# A three-helix binder on a KaiC-like domain: which side chains matter?

What does the binder cover? It lies across a mixed surface of helix ends, loops and a strand edge, where greasy patches sit beside lysines, polar side chains and exposed backbone. The target is a KaiC-like domain-containing protein from unclassified Thermoplasmata, and the chain shown may be only one domain of it.

Target sequence: MTSAEDLFYYQSTLILMPSIEYNNVITQLPKKLSEKKICYVTLNKTKASLIDLFNKAEINTENIVFIDAITKSISQVENTKNCYLVSSPQALTELSIVITEVLQQKFDYLIFDLLTTLMIYQREEEPVIRFISNIVNKIKTSDCKGIFYILNIKKHEALIEESFMVMDKILDSKYITLQEVTQ

Starting binder: SDEEESDAGREEKMEIIRALAKEVAEVVDDTDDSDEVKKAIKKLIKEGKKLNVHVDDVNDALLKAVEELDN

Structure prediction before any mutation:
């Protein structure tokens, strides 16, 4: 019931959350994927910050390859073995190309953190939905499971609905952060 | 240096960033022009850098401002 295989049985899952739960979800969800190979796409937090967070939460980062769309906006940096840089969260074409290239390495999961940032930058739903559809298709052809974070923002309700139509399942973040009742 | 940790000074900087994030959220809400949105967000990130506010906190402030304006 609580294992990653049970929660993410489907090929693609949309994780719906209020902003107050975001920082909890980003550590609790990867913790459930212990020892799995993860492609982590980050549009909100830098890779350096995520490594810090994951280490403090005792999440092994050696099996995580990052696609970081934030760090280039604040510093001059180059790609490393486990981190691929995208110029900004708004560069949908660059981001799609980098995701396609990195997925050649074969992963158990892709985590997309988060779709809300795309919508804020694009302002328009259609390019975002086309991007999401393309990524979901790439995940399917890569035999990889996709987990996509999105904030429950009323003005983005149409994006949430259309994302769900493209994906297999929507899951409320409470199922990620809920502690099991011990016997 | 930039590594000093005054709680009052840090909160003062965060108040500035939150106010700017609310302004950016209003731009996001009011315009159909994605270039205007991109410019506003870039300005917010630059201001955070000048104030030595970590970009993660700047981005979190923007997400929260967009969510709050939805009310």
């Amino acid at each position: 019931m609580t294992s990653a295989e049970d929660l993410f049985y489907y090929q693609s899952t949309l994780i719906l959350m209020p902003s107050i739960e975001y920082n909890n979800v980003i550590t609790q969800l990867p913790k459930k994927l212990s020892e799995k190979k993860i492609c982590y796409v980050t549009l909100n937090k830098t890779k350096a910050s995520l490594i810090d967070l994951f280490n403090k939460a005792e999440i092994n980062t050696e099996n995580i390859v990052f696609i970081d769309a934030i760090t280039k906006s604040i510093s001059q940096v180059e790609n490393t073995k486990n981190c691929y840089l995208v110029s900004s969260p708004q560069a949908l074409t660059e981001l799609s190309i980098v995701i396609t290239e990195v997925l050649q390495q074969k992963f158990d999961y892709l985590i997309f953190d988060l779709l809300t940032t795309l919508m804020i930058y694009q302002r328009e739903e259609e390019p975002v939905i086309r991007f999401i559809s393309n990524i979901v298709n790439k995940i399917k052809t890569s035999d990889c499971k996709g987990i996509f974070y999105i904030l429950n923002i009323k003005k983005h309700e149409a994006l949430i609905e259309e994302s769900f139509m493209v994906m297999d399942k929507i899951l409320d973040s409470k199922y990620i952060t809920l502690q099991e009742v011990t016997q | 240096s930039d590594e000093e940790e005054s709680d009052a000074g840090r909160e003062e900087k965060m108040e500035i960033i939150r106010a700017l994030a609310k302004e950016v959220a209003e731009v996001v809400d009011d315009t159909d022009d994605s270039d205007e949105v991109k410019k506003a967000i870039k300005k917010l990130i630059k201001e955070g850098k000048k104030l030595n506010v970590h970009v993660d906190d700047v981005n979190d402030a923007l997400l929260k401002a967009v969510e709050e304006l939805d009310n």

How does the starting binder hold on? Its third helix does most of the work. Binder L63 sits against target L114, T116 and L151, V55 against I70 and I74, and V66 against I120. Around them, binder D56 and D60 face target K45, N59 bonds to the backbone of N44, and E67 reaches S19. The first two helices add V28 near I120 and R123, D29 on K155, K38 on Q90 and I41 on Y121.

How are the mutants judged? Structures and outcomes alike are computed: each verdict is a prediction model's opinion of the interface, not a laboratory measurement. Each mutant is compared with the best design so far and replaces it only if it is predicted to be better.

## 1. L63Y

What if L63, in the middle of the binder's third helix, becomes tyrosine? The mutant is predicted to impair binding severely. Leucine rests on target L114, T116 and L151; with tyrosine, the model no longer settles on a trustworthy placement. A likely reason is that the larger ring, with its polar hydroxyl, suits this greasy spot poorly.

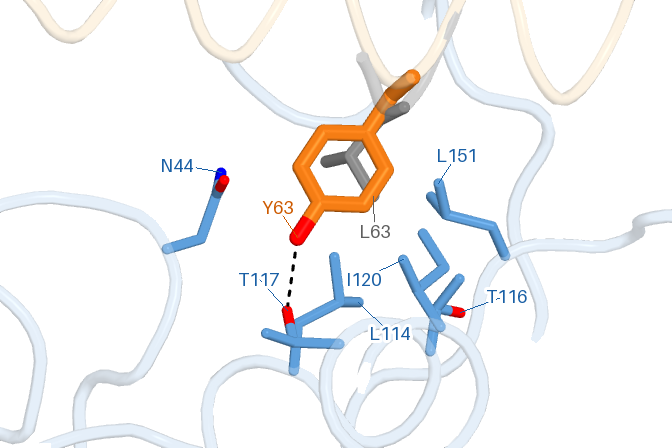
L63Y in close-up, with the old side chain gray, the new one orange and target residues including L114, T116 and L151 blue. In every panel, a dashed line is a polar contact in that particular model; the text goes by what most predictions agree on, which may be fewer bonds.

## 2. D56W

Can D56, near the start of the third helix, be exchanged for tryptophan? This is computed to be strongly unfavorable. The aspartate lies against target K45 and hydrogen-bonds to S49 and the backbone of T46, whereas the tryptophan mutant has no reliable predicted pose. Tryptophan has no negative charge to offer the lysine, which probably contributes.

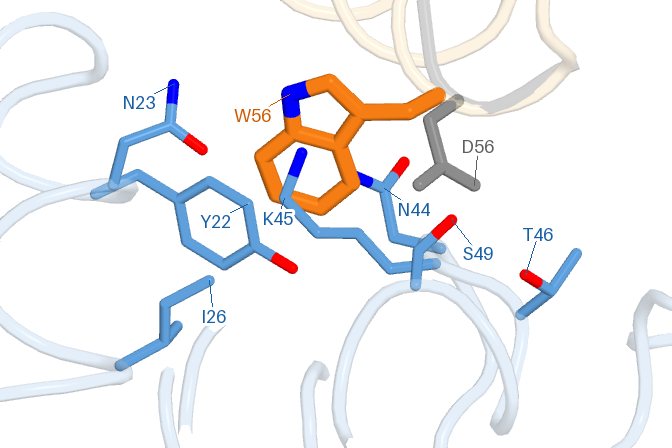
D56W laid onto the earlier design's pose, near target K45, T46 and S49.

## 3. V27L

Does a slightly larger greasy residue at position 27, in the first helix, change anything? The modelled interface improves, and V27L joins the best design so far. Neither valine nor leucine has a steady contact with the target, and binder K49 even loses its hydrogen bond to the backbone of target I74. The contacts therefore leave the gain unexplained.

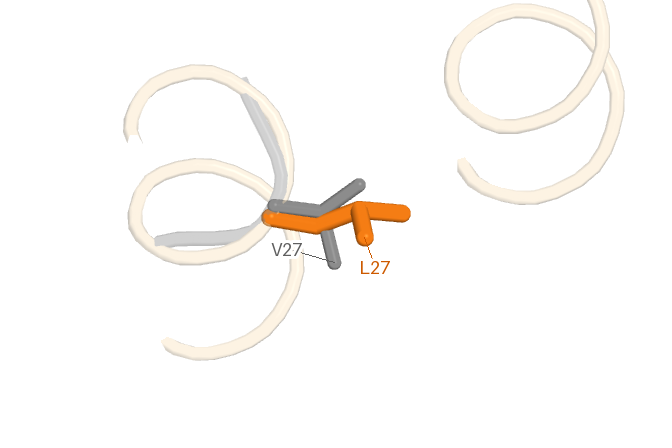
V27L in close-up, with no target residue near enough to be drawn.

## 4. I16V

What follows from trimming I16, also in the first helix, to valine? Predicted binding is essentially unchanged, so isoleucine stays. Neither side chain steadily meets the target. The mutation swaps one greasy residue for a slightly smaller one, a mild change that may simply be tolerated away from the interface.

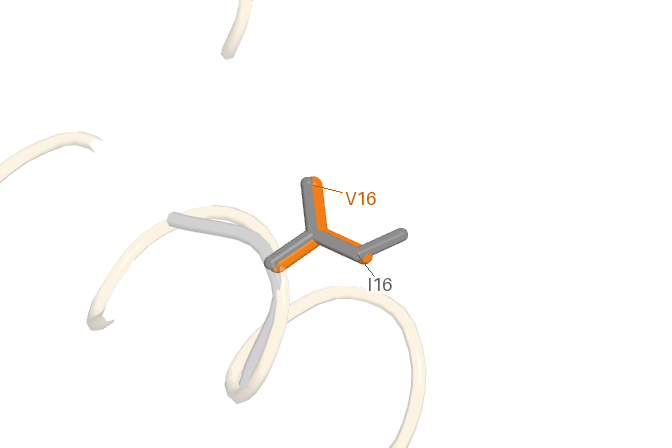
I16V in close-up, with no target residue near enough to be drawn.

## 5. N59M

Is the asparagine at position 59 of the third helix replaceable by methionine? The mutant is computed to be about as favorable as the best design so far, which stands. N59 hydrogen-bonds to the backbone of target N44. Methionine gives that up for light contact with N44, I70, T117 and Y121, and these new touches may roughly offset the lost bond.

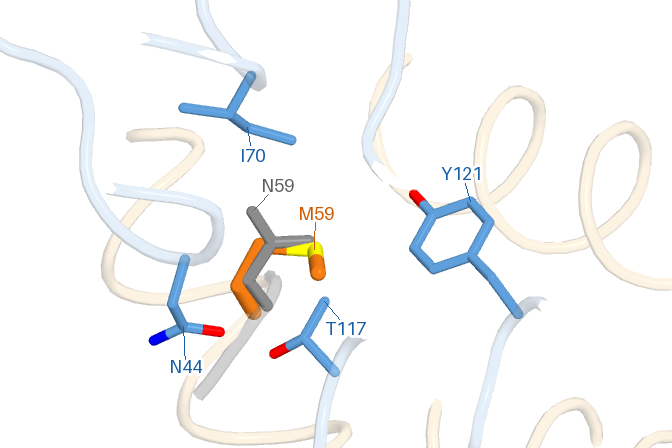
N59M in close-up, with target N44, I70, T117 and Y121.

## 6. I45H

How does histidine fare in place of I45, on the second helix? No clear change is predicted, and the mutation is not kept. Isoleucine only grazes target S73 and I74, while histidine rests more firmly on I74. Elsewhere, D56 loses its bond to the backbone of T46, D60 its bond to N44, and L63 its contact with T116. The gain and losses may balance.

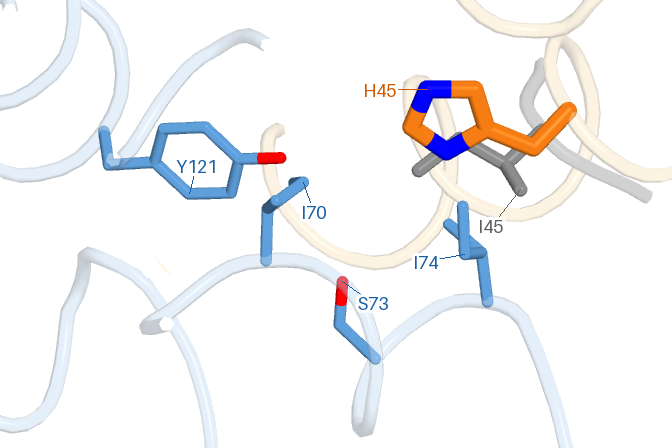
I45H in close-up, with target I70, S73, I74 and Y121.

## 7. L63K

Could lysine serve at position 63, where leucine meets target L114, T116 and L151? The mutant is predicted to bind far more weakly, and the model finds no dependable pose for it. Burying a positive charge against largely greasy neighbors is costly, a plausible reason for the collapse.

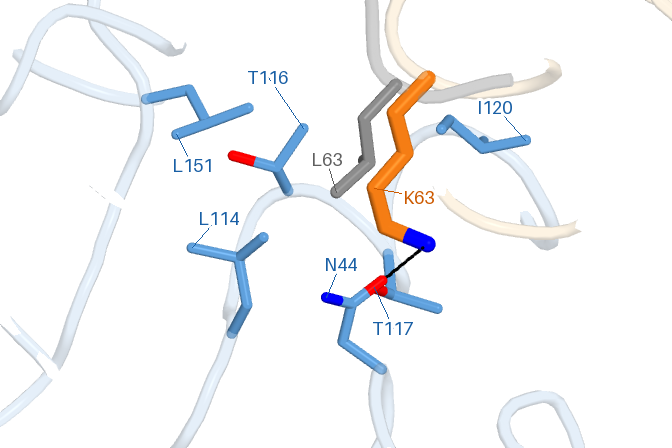
L63K in close-up, with target residues including L114, T116 and L151.

## 8. L63N

What about asparagine at the same position, polar but uncharged? The modelled interface deteriorates sharply, again without a placement the model trusts. Asparagine is shorter than lysine and carries no charge, yet it too lacks leucine's greasy surface, which is probably what target L114 and L151 call for.

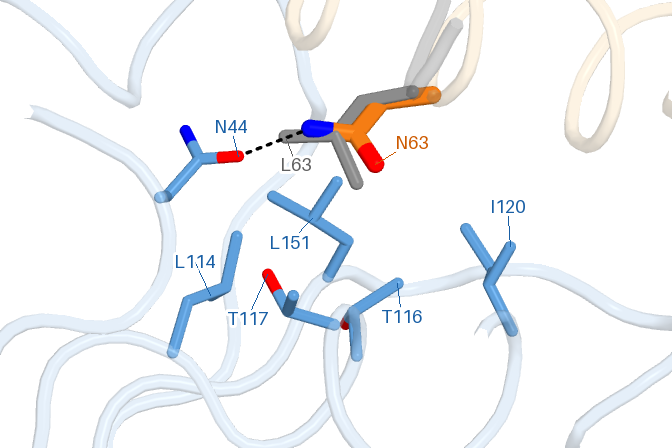
L63N in close-up, with target residues including L114, T116 and L151.

## 9. N59F

If position 59 takes phenylalanine instead of asparagine, what then? The mutation is computed to be unfavorable. The ring lies against target N44 and I70, but the hydrogen bond to N44's backbone is gone. Binder I45 gains contact with I74, while D56 loses its bond to T46's backbone, D60 its bond to N44, and L63 its contact with T116. I45H shows those last three losses without a clear penalty, so they may not be the whole story; the bulky ring itself may fit poorly.

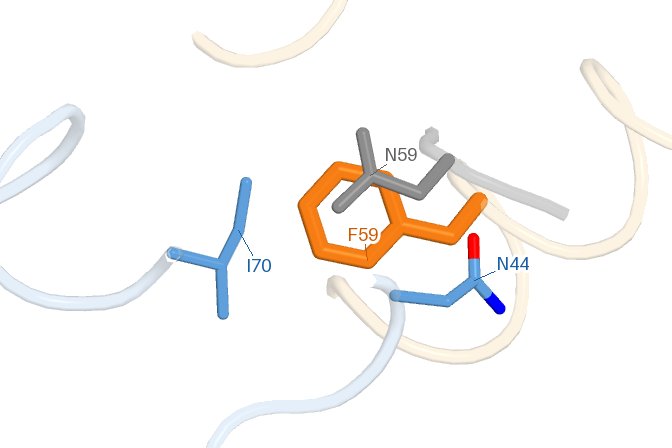
N59F in close-up, with target N44 and I70.

## 10. V55N

Does V55, at the start of the third helix, tolerate asparagine? Binding is predicted to be greatly impaired. Valine sits on target I74 in the best design so far, and the asparagine mutant yields no pose worth relying on. Placing a polar amide beside a greasy isoleucine is a likely source of trouble.

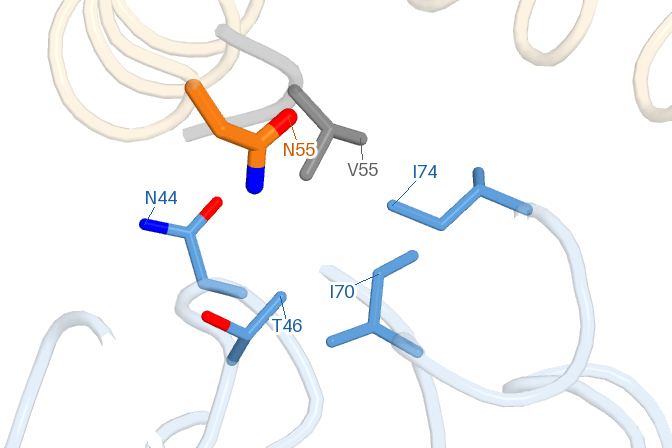
V55N in close-up, with target N44, T46, I70 and I74.

## 11. V66Q

And glutamine for V66, farther along the same helix? The mutant is predicted to bind much more weakly. Valine rests on target I120; once glutamine replaces it, the model cannot place the binder with confidence. As at position 55, a polar side chain probably makes a poor partner for isoleucine.

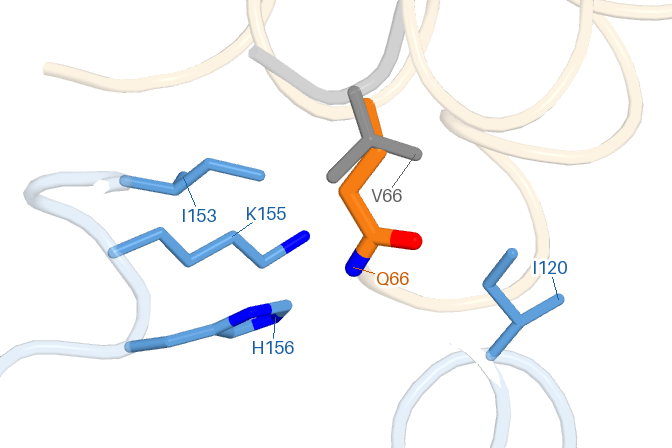
V66Q in close-up, with target I120, I153, K155 and H156.

## 12. L20R

What if L20, in the first helix, becomes arginine? The mutation is computed to be favorable, and it joins V27L in the best design so far. Neither leucine nor arginine has a steady contact with the target, and no other contact is seen to change. Nothing at the interface accounts for the improvement.

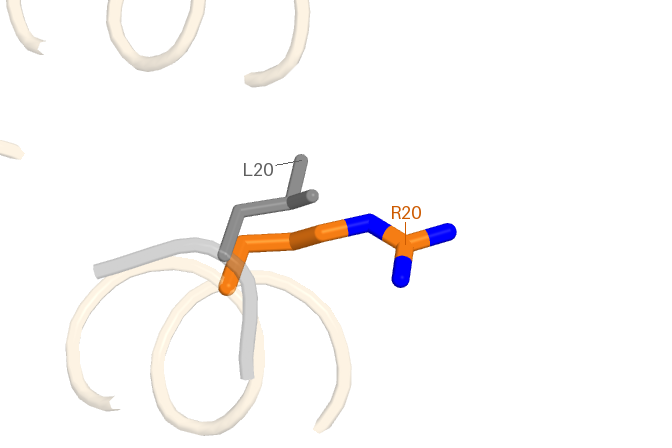
L20R in close-up, with no target residue near enough to be drawn.

## 13. L63M

Can methionine, another greasy residue, stand in for L63? It is predicted to bind more weakly, though without the collapse seen with tyrosine, lysine or asparagine. Methionine keeps target L114 and L151 and meets Y22, but loses N44 and T116. K49 regains its bond to I74's backbone and V55 reaches I70, while D29 leaves K155, S34 its bond to Q90, and D60 its bond to N23. Greasiness seems to help here, but leucine's shape appears to fit better.

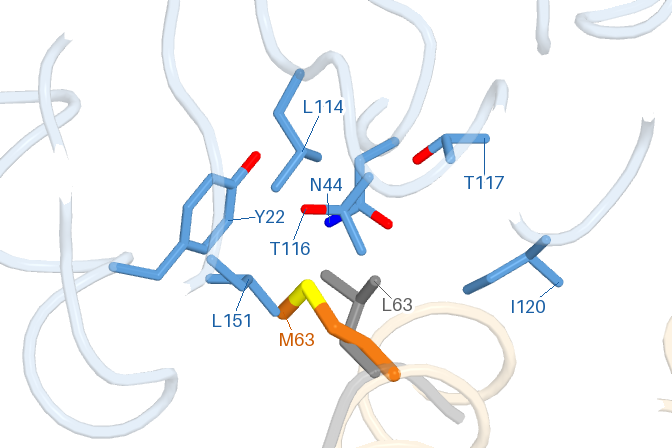
L63M in close-up, with target residues including Y22, L114, T116 and L151.

## 14. K38L

Is the charge of K38, on the second helix, needed? Swapping it for leucine leaves the prediction about level, so lysine remains. Both side chains lie on target Q90, and leucine also reaches Y121. Against that, D29 loses contact with K155 and S34 its hydrogen bond to Q90. Leucine's added greasy contact may compensate for these losses.

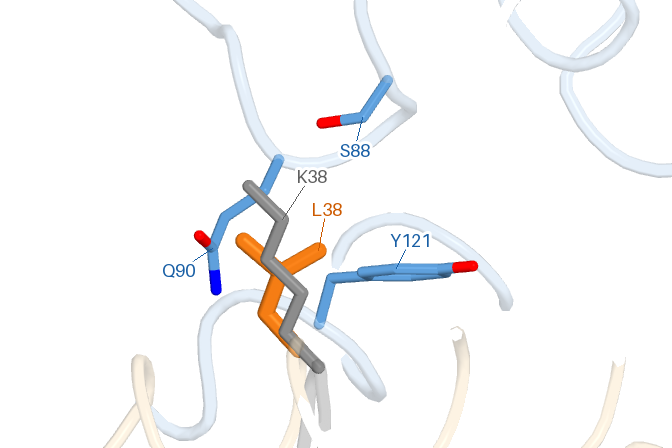
K38L in close-up, with target S88, Q90 and Y121.

## 15. V28S

What becomes of the first helix's contact with R123 when V28 turns into serine? The modelled interface deteriorates. Valine lies against target R123, and its backbone hydrogen-bonds there too. With serine, only faint contact with I120 and R123 remains. Serine is smaller and more polar, so it probably covers this area less well.

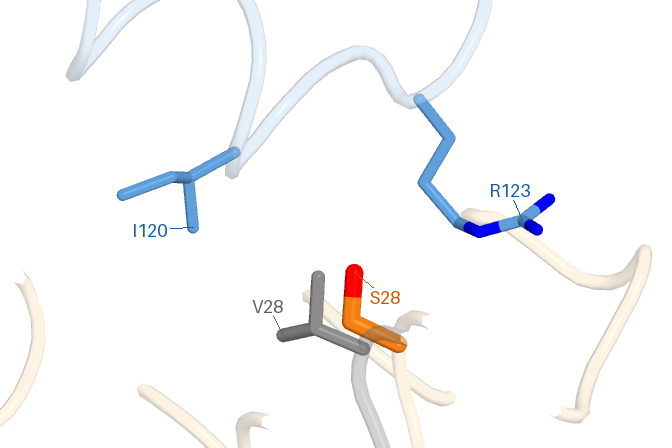
V28S in close-up, with target I120 and R123.

## 16. D35N

Does removing the negative charge of D35, on the second helix, matter? Hardly, by the prediction: the mutant comes out level and is not adopted. Aspartate and asparagine both merely brush target Q90, although V28's backbone bond to R123 disappears. Q90 is uncharged, which may be why the lost charge counts for little.

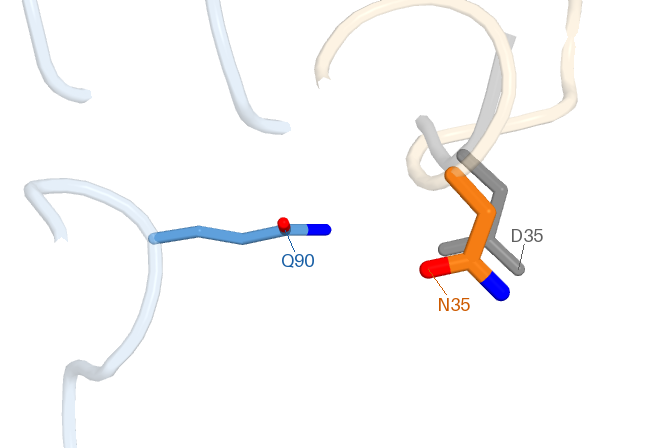
D35N in close-up, with target Q90.

## 17. D70S

Would serine do at position 70, near the end of the third helix, where aspartate meets two lysines? The mutant is predicted to improve binding, and D70S enters the best design so far. Serine keeps the hydrogen bonds to the backbone of target K154 and K155 and still lies on K155, but drops the side-chain contact with I153 and K154. V55 gains I70; S34 loses its bond to Q90. The retained bonds may explain why serine is tolerated, but not clearly why it is better.

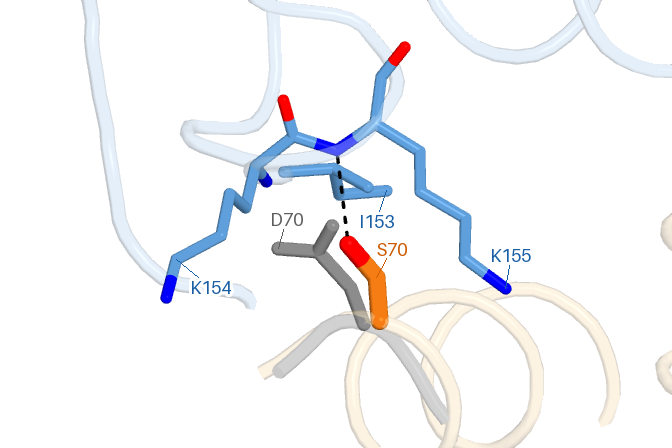
D70S in close-up, with target I153, K154 and K155.

## 18. V55A

Is a small greasy residue enough at position 55? Alanine is computed to be strongly unfavorable. Valine fills space against target I70 and I74; alanine only skims I74. I45 gains contact with I74, but L63 loses T116. Alanine is probably too small to cover the two isoleucines.

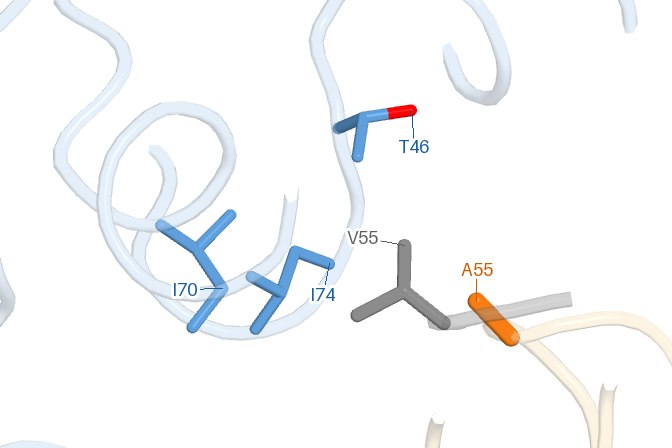
V55A in close-up, with target T46, I70 and I74.

## What does this target want from a binder?

Which design finishes best? It is the one combining V27L, L20R and D70S, and its predicted binding is far better than the starting binder's.

Final binder: SDEEESDAGREEKMEIIRARAKEVAELVDDTDDSDEVKKAIKKLIKEGKKLNVHVDDVNDALLKAVEELSN

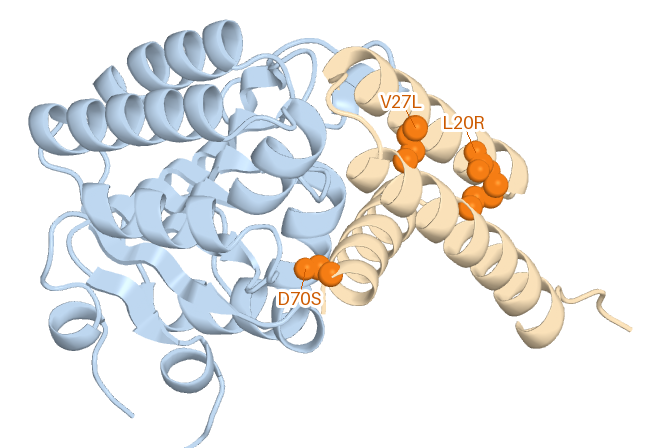
The whole final complex, with the target pale blue, the binder pale orange and the changed side chains as orange spheres.

Where should a designer be careful? The predictions favor keeping the third helix's greasy row. Position 63 wants leucine against target L114, T116 and L151: methionine is worse, and tyrosine, lysine and asparagine are far worse. Position 55 wants valine's bulk over I70 and I74, since both asparagine and alanine fail badly in the model. At 66, valine suits I120 and glutamine does not. On the first helix, valine at 28 is preferred to serine beside I120 and R123.

Which polar positions count? D56, close to K45, T46 and S49, is best kept rather than changed to tryptophan, the only alternative tried. Position 59 accepts asparagine or methionine, but phenylalanine is disfavored. At 70, serine is preferred to aspartate despite the nearby lysines, so adding negative charge there is not automatically helpful.

Where is there freedom? I16V, I45H, D35N and K38L each leave the prediction about level. V27L and L20R are favored although neither touches the target steadily, so positions away from the interface deserve testing too, even when the contacts cannot say why they help.